Interviewer: The target is the Activator of Hsp90 ATPase homologue 1/2-like C-terminal domain-containing protein from Archaea: MSKTFAIEQSYYFKSAPEKVFNALTEPKSLERWFLSKAKLVPKKGGSFSFDWIGGYHMTGNVKRFEPNKTVSFSWTDKLESGKVAKTLASFEVSGKGKGTLLRLHHTGFKDPEHFAECSSRWGYYLTNMKSVLDHRTDLRSKYDW

The starting design is a 63-residue minibinder: MEKEFILKVSIKLKKYSKNSKSIKKFVEILKKLAKNPDIDEEIKSIINEWIFILEALLKIKKK

Backbone model:
């Protein structure tokens, strides 16, 4: 069995768990911090179509869905080698004090460069998610990724 | 500041490519954001933690 890598990141939000979860699963909310255009059927097996600023495009399916707790997305990247990499991006939200703890667990990376690049992109976008939800500032309007 | 909740990056990898062009560009962007007066100080603190982590990753030697 090949060695794989896992990204694990956690962020605290001042918003309640429902608002944080909606920011991961509602197309208009995803467009506020993550995407330029989102389509998403919010249920297990539901399809999604994500477009980022800059033209990167991804489609896939929701692999796990527990309202206000968990959502997982099939994650398909085209690497610079031309090879397609399939990973699983999983989010869990839970109450913490008056706010929310968000956990990202993104598994199945086989290439260390791909793992490092994706870790960095999540760092940027999840920091932006906190900036938008907690502070109403979109970092994307200050610089493009 | 709830730093124990903000960032838990897996450092279990013993080796990375220290010359990743994508990560170097990301660090450059983060450094510019960290200096932007329109960005909340809490967010700048998180950005600075990411800069520290990413620069540490870039220093890990490839085998």
């Amino acid at each position: 069995m090949s060695k794989t890598f896992a990204i694990e990141q956690s962020y605290y939000f001042k918003s309640a768990p429902e608002k944080v979860f909606n920011a991961l699963t509602e197309p208009k909310s995803l467009e506020r911090w993550f995407l330029s255009k989102a389509k998403l059927v919010p249920k297990k097996g539901g399809s999604f179509s994500f477009d980022w600023i800059g033209g990167y495009h991804m489609t896939g399916n929701v692999k796990r869905f527990e309202p206000n707790k968990t959502v997982s997305f099939s994650w398909t990247d085209k690497l610079e080698s031309g090879k397609v990499a399939k990973t699983l991006a999983s989010f869990e939200v839970s109450g913490k004090g008056k706010g929310t703890l968000l956990r990202l667990h993104h598994t199945g990376f086989k290439d260390p460069e791909h793992f490092a690049e994706c870790s960095s992109r999540w760092g940027y976008y999840l920091t932006n998610m906190k900036s938008v939800l907690d502070h109403r500032t979109d970092l994307r309007s200050k610089y493009d990724w | 500041m709830e730093k124990e909740f903000i960032l838990k990056v897996s450092i279990k990898l013993k080796k990375y490519s220290k010359n990743s062009k994508s990560i170097k560009k990301f660090v450059e962007i983060l450094k510019k954001l960290a200096k932007n007066p329109d960005i909340d100080e809490e967010i700048k603190s998180i950005i600075n933690e990411w800069i520290f982590i990413l620069e540490a990753l870039l220093k890990i030697k490839k085998k």

Where do they meet?

Designer: The binder's two helices cover a largely helical face of the target. Binder Phe26, Ile29 and Leu33 settle around target Tyr124, Tyr143 and Trp145, while binder Ile43 lies against target Lys130, Ser131, His135 and Leu139. Every structure and binding verdict here is computed, not measured.

Interviewer: If the binder carries Glu42→Leu, does binding get stronger?

Designer: No, predicted binding stays about the same, so the starting design stays. Leucine still rests on target Lys130 but gives up the salt bridge to it and a hydrogen bond to target His135. Removing a negative charge near target Asp134 may compensate.

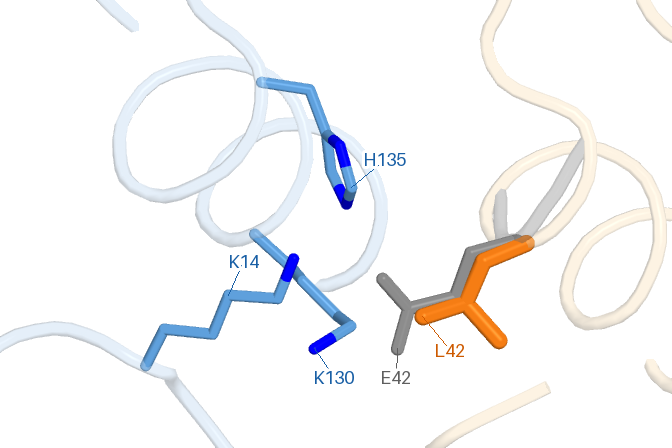
Glu42→Leu near target Lys14, Lys130 and His135, with the old side chain gray, the new one orange and target residues blue. Here and below, any dashes link polar atoms that lie close in one sampled model; the description keeps to bonds found in a majority of the models.

Interviewer: Ser22→Asn/Phe26→Trp/Ile39→Trp: gain, loss or wash?

Designer: A large predicted loss, with no reliable placement on the target. Binder Ser22 normally hydrogen-bonds to target Glu117, while Phe26 and Ile39 fit against target Tyr124 and Leu139 respectively. The bulkier replacements may crowd those sites.

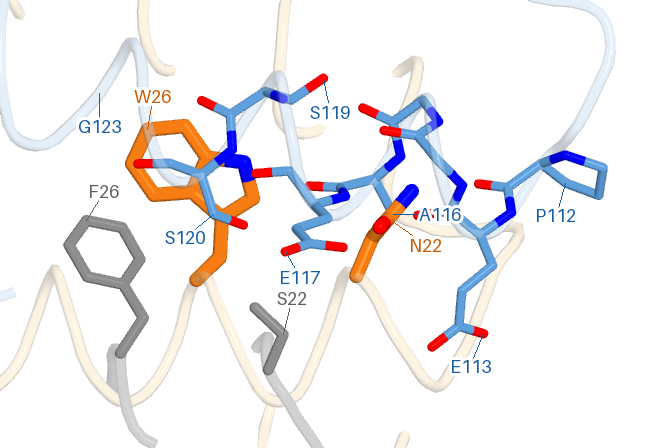
Phe26→Trp and Ser22→Asn, overlaid on the earlier pose near target Glu113, Glu117 and Ser120.

Interviewer: How does Lys32→Glu/Ile43→Thr/Trp50→Asn compare with the best design so far?

Designer: It is predicted to bind far more weakly, and its position is uncertain. Smaller, polar residues replace binder Ile43 and Trp50, the latter normally covering target Gln9 and Gly123, so lost packing is plausible. The charge also reverses beside target Tyr143.

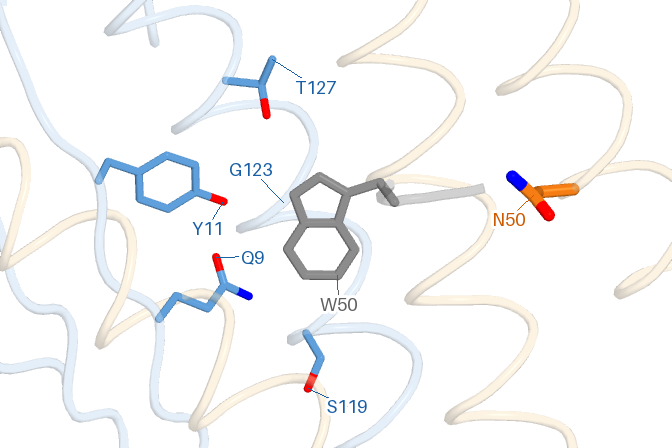
Trp50→Asn, overlaid on the earlier pose near target Gln9, Tyr11 and Gly123.

Interviewer: Would I regret ordering Asn36→Phe?

Designer: No, predicted binding improves, making this the best design so far. The loop asparagine only grazes target Lys142, whereas phenylalanine lies against it. Lysine's long hydrocarbon stem can suit an aromatic ring, which may outweigh binder Trp50 losing its hydrogen bond to target Tyr11.

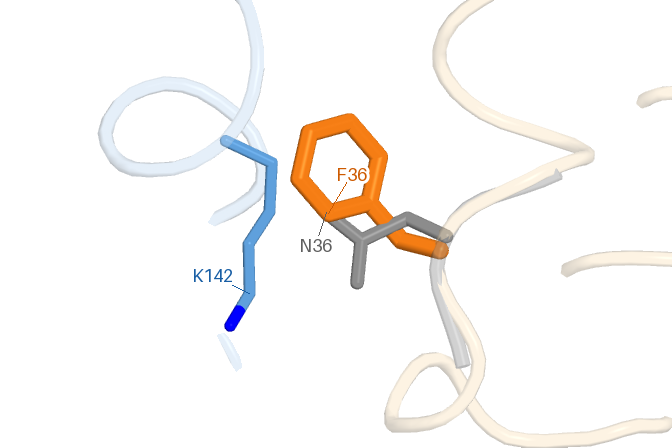
Asn36→Phe beside target Lys142.

Interviewer: Does Leu13→Arg/Glu42→Met/Ile43→Tyr strengthen binding?

Designer: No, predicted binding weakens, and the binder shifts. Arg13 loses leucine's contact with target Phe115, and Met42 loses glutamate's polar bonds. Tyr43 reaches target Tyr12 but leaves Ser131, His135 and Leu139, suggesting the ring fits isoleucine's niche poorly.

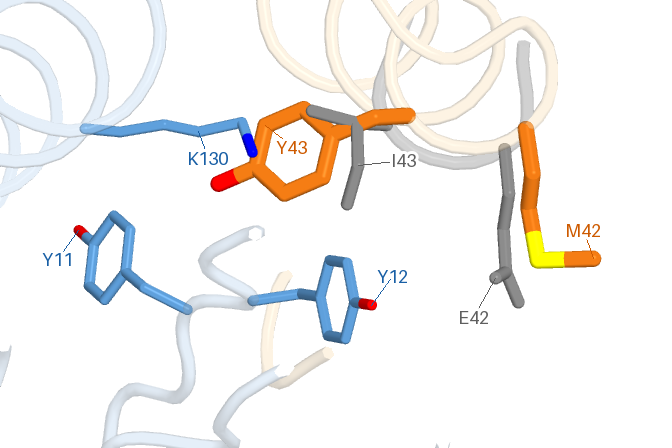
Ile43→Tyr and Glu42→Met near target Tyr11, Tyr12 and Lys130, with the old binder overlaid on the new pose.

Interviewer: Quick check on Lys8→Ala/Ser20→Lys/Leu33→Arg: up, down or level?

Designer: Far down in the prediction, with no trustworthy pose. Binder Lys8 has little contact to lose, but Ser20 normally hydrogen-bonds to target Glu113. Arginine also brings charge into leucine's hydrophobic seat among target Tyr124, Leu139 and Tyr143, a likely penalty.

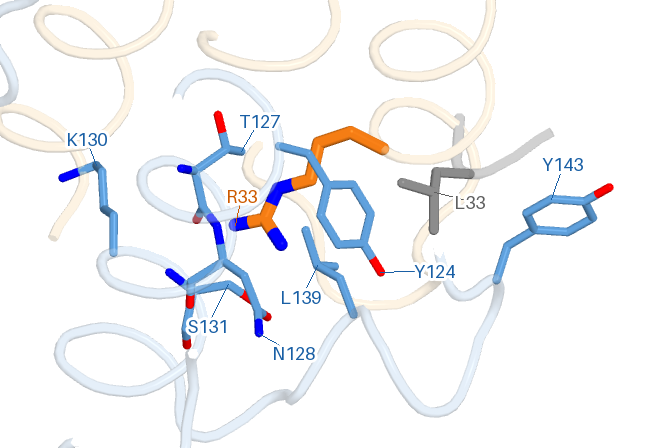
Leu33→Arg, overlaid on the earlier pose near target Tyr124, Leu139 and Tyr143.

Interviewer: Describe how the Ser17→Pro candidate binds.

Designer: About as well as the best design so far, by prediction, so it is not kept. Unlike serine, proline nestles against target Pro112, Glu113 and Ala116. However, binder Leu13 leaves target Phe115 and binder Tyr16 changes partners, perhaps cancelling the benefit.

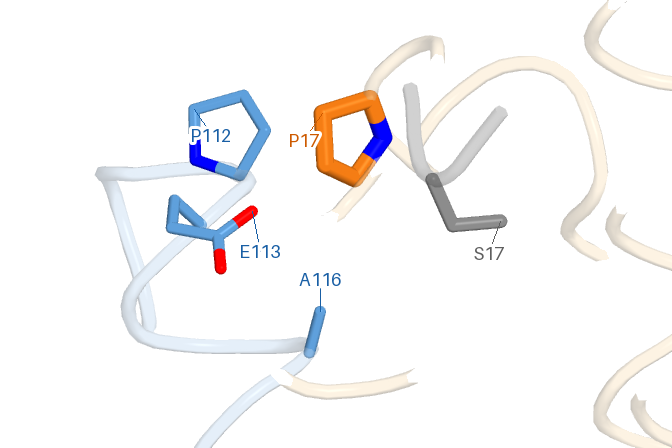
Ser17→Pro beside target Pro112, Glu113 and Ala116.

Interviewer: Is Lys25→Tyr a swap I'd regret?

Designer: Probably, since predicted binding gets worse. From the first helix, lysine lies against target Trp145, which tyrosine hardly reaches. A flexible chain may follow that ring better. Binder Ser20 also loses its hydrogen bond to target Glu113.

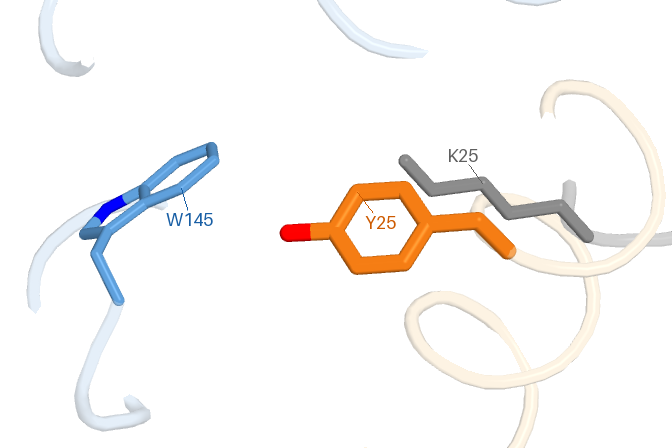
Lys25→Tyr beside target Trp145.

Interviewer: Would Leu13→Ala/Tyr16→His/Leu33→Val tighten binding?

Designer: No, it is expected to weaken sharply. Ala13 still touches target Phe115, but His16 loses tyrosine's contacts with target Lys3 and Phe5. Val33 keeps target Leu139 while losing Tyr124 and Tyr143, so the shorter side chains seem to underfill the interface.

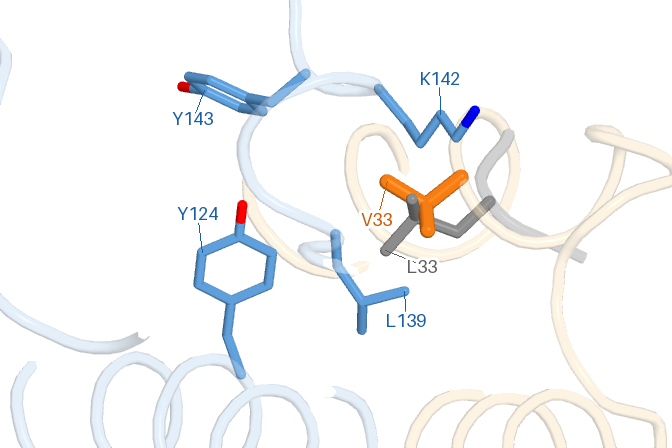
Leu33→Val near target Tyr124, Leu139 and Tyr143.

Interviewer: Gain, loss or wash for Leu13→Ile/Ser22→Val/Phe26→Trp?

Designer: A modelled loss. Ile13 retains target Phe115, but Val22 lacks serine's hydroxyl and its hydrogen bonding to target Glu113. Trp26 gains a hydrogen bond to target Glu117 while leaving Gly123. Losing the bonds at the helix's start may cost more than tryptophan offers.

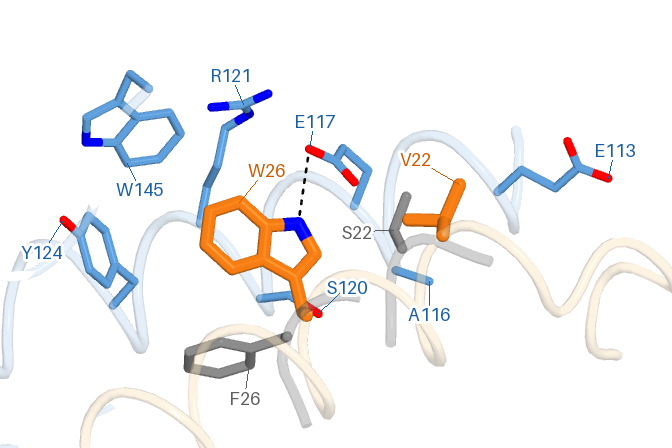
Phe26→Trp and Ser22→Val near target Glu113, Glu117 and Tyr124.

Interviewer: How does Ser10→Lys/Lys15→Pro/Phe36→Asn fare?

Designer: It is predicted to bind more weakly, in a shifted pose. Binder Lys10 and Pro15 only brush target Glu8 and Pro112. Restoring asparagine removes the packing on target Lys142, a likely contributor given the earlier gain from phenylalanine alone.

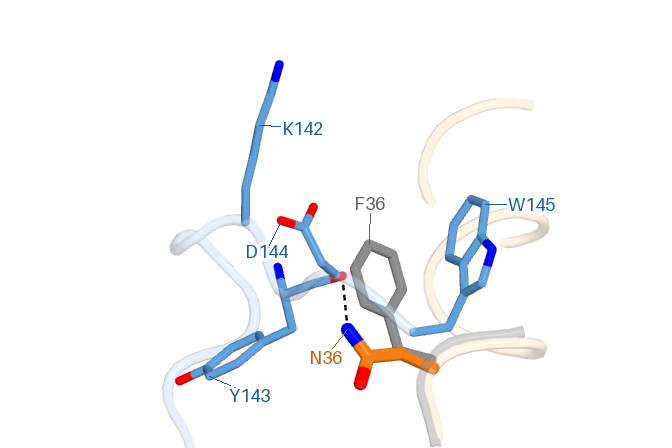
Phe36→Asn near target Lys142 and Tyr143.

Interviewer: Would I be sorry to order Glu2→Lys/Phe36→Lys/Ile39→Phe?

Designer: Probably: predicted binding is far worse, with no convincing pose. Binder Glu2 is peripheral, but the other swaps border target Lys142. Lys36 may repel it, and Phe39 may crowd isoleucine's space beside target Leu139.

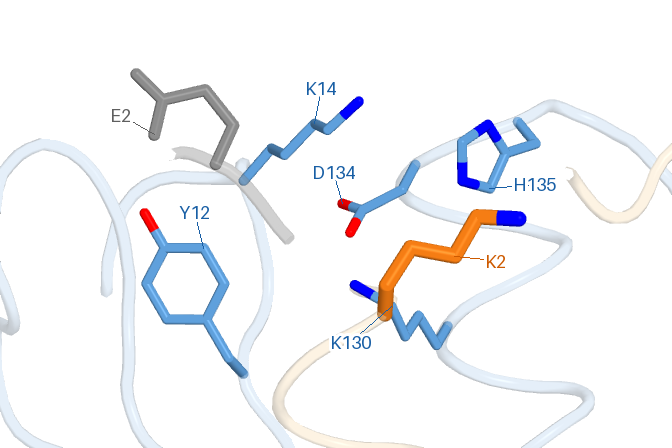
Glu2→Lys, overlaid on the earlier pose near target Tyr12 and Lys14.

Interviewer: With Ser10→Lys/Lys14→Glu/Ser17→Pro, does binding get stronger?

Designer: Yes, in the prediction, and all these swaps join Phe36 in the best design so far. Binder Ile6, Lys8 and Lys10 now form backbone hydrogen bonds with target Tyr12, Ser10 and Glu8, pairing strand with strand. Binder Pro17 rests on target Pro112 and Ala116, while Glu14 makes no lasting contact. The pairing may explain the gain, but no single swap earns the credit: Pro17 alone is neutral, and Lys10 also appears in a weaker candidate.

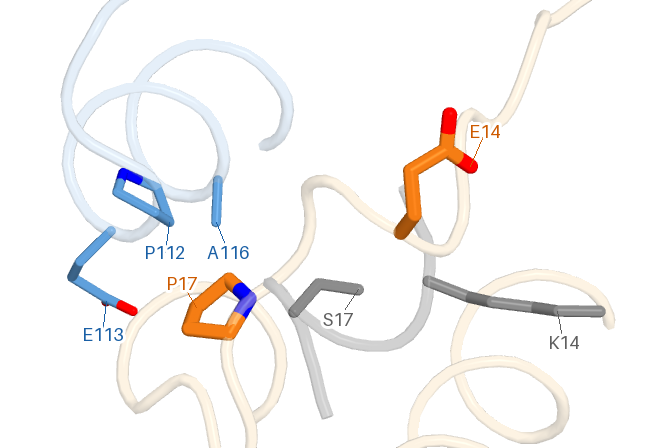
Ser17→Pro and Lys14→Glu near target Pro112, Glu113 and Ala116.

Interviewer: And Ile6→Ser/Val9→Tyr/Phe36→Trp: gain, loss or wash?

Designer: A predicted loss. Tyr9 keeps target Gln9, and Trp36 extends to target Thr137 and Leu139. But Ser6 loses both the backbone bond to target Tyr12 and the packing on target Lys130, possibly fraying the strand pairing. Binder Asp38's salt bridge also disappears.

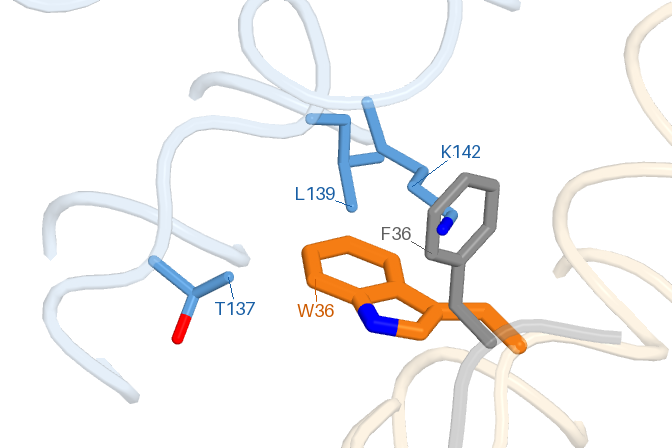
Phe36→Trp near target Thr137, Leu139 and Lys142.

Interviewer: How does Phe5→Leu/Ser22→Gln/Ile43→Leu compare?

Designer: Its modelled binding is far weaker. Position 5 stays marginal, but Gln22 loses serine's hydrogen bonds to target Glu113, and Leu43 loses target Lys130 and Leu139. Leucine matches isoleucine in size, so branching may matter here.

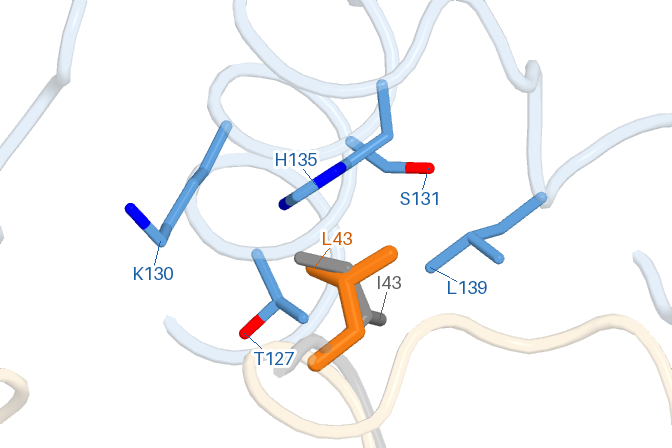
Ile43→Leu near target Lys130, Ser131, His135 and Leu139.

Interviewer: Would I regret Lys10→Arg/Leu33→Lys/Glu42→Asp?

Designer: Probably, as predicted binding falls steeply. Arg10 loses the backbone pairing with target Glu8. Lys33 trades hydrophobic packing for polar bonds, including a salt bridge to target Asp144, apparently a poor exchange. The shorter Asp42 still bridges to target Lys130 but no longer to target Lys14.

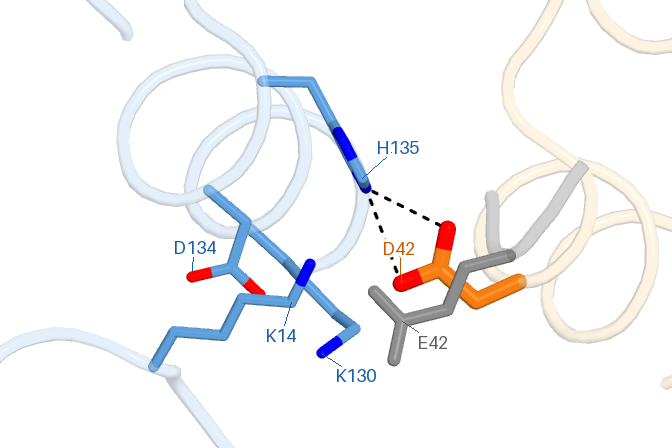
Glu42→Asp near target Lys14, Lys130, Asp134 and His135.

Interviewer: Does binding improve with Leu7→Val/Lys21→Met/Asp38→Ser?

Designer: No, it is predicted to weaken. Val7 retains target Tyr11, and position 21 remains peripheral. Ser38 replaces the salt bridge to target Lys142 with a hydrogen bond, and binder Ile6 unpairs from target Tyr12. Either could contribute.

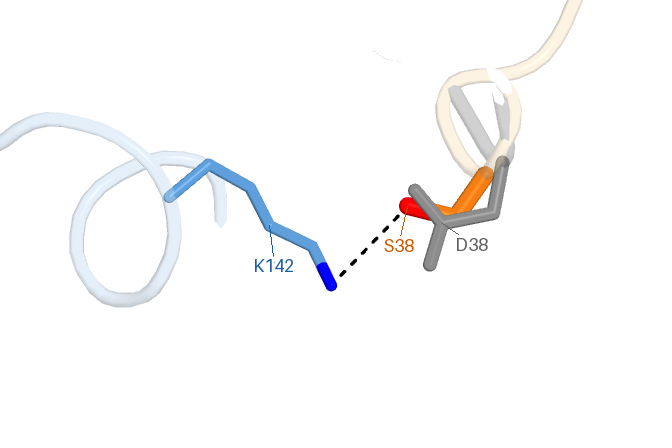
Asp38→Ser beside target Lys142.

Interviewer: Leu7→Phe/Phe26→Gln/Leu33→Ile: up, down or level?

Designer: Down, as modelled. Phe7 keeps target Tyr11, but Gln26 holds only target Tyr124, giving up Ser120, Gly123 and Trp145. Ile33 loses target Tyr143. Thinner packing along the first helix is the likely cause.

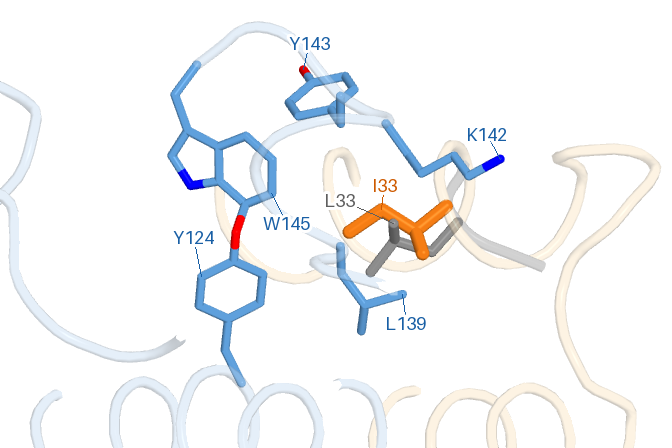
Leu33→Ile near target Tyr124, Leu139 and Tyr143.

Interviewer: How does Ile6→Val/Ile29→Pro/Ile47→Ala bind?

Designer: Far more weakly, by prediction. Val6 keeps its backbone bond but leaves target Lys130, and Ala47 loses a faint touch on target Thr127. Pro29 loses target Tyr124 and Tyr143, and may distort the helix, since proline lacks the backbone hydrogen that helices use for bonding.

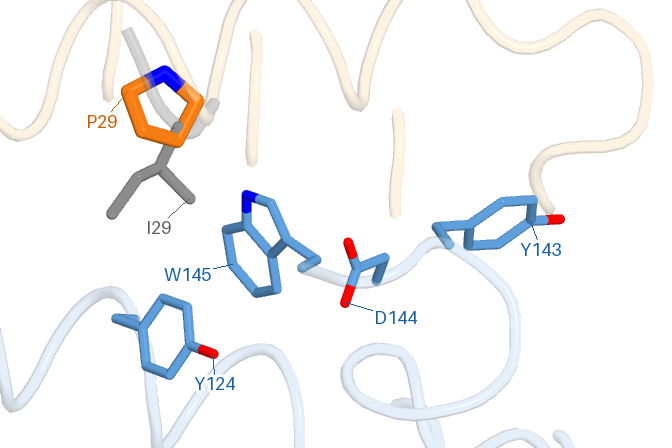
Ile29→Pro near target Tyr124, Tyr143 and Trp145.

Interviewer: Which design comes out best overall?

Designer: The one carrying Ser10→Lys/Lys14→Glu/Ser17→Pro/Asn36→Phe, with a confident modelled interface and far better predicted binding than the start: MEKEFILKVKIKLEKYPKNSKSIKKFVEILKKLAKFPDIDEEIKSIINEWIFILEALLKIKKK

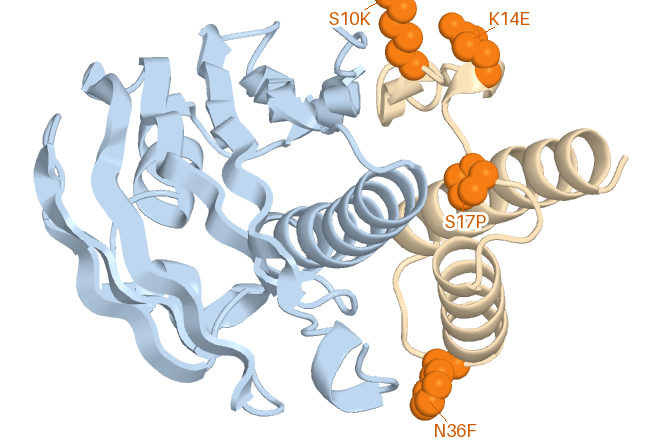
The final complex, with the target pale blue, the binder pale orange and side chains that differ from the start as orange spheres.

Interviewer: What does this target want from a binder?

Designer: The predictions favor well-fitted hydrophobic side chains: binder Phe26, Ile29 and Leu33 around target Tyr124, Tyr143 and Trp145, and binder Ile39 and Ile43 beside target Leu139. They also favor backbone pairing from binder positions 6, 8 and 10 to the target's strand.

At the edges, they favor binder Phe36 and Asp38 against target Lys142, small hydrogen-bonding serines at 20 and 22 facing target Glu113, and Lys25 against target Trp145. Position 42 tolerates leucine, so its salt bridge looks dispensable.

They argue against charge or a shorter side chain at 33, proline within the first helix, and extra bulk at 26, 39 or 43. Those warnings come from grouped swaps, so they are less certain than the single-swap evidence for Phe36 and against Tyr25.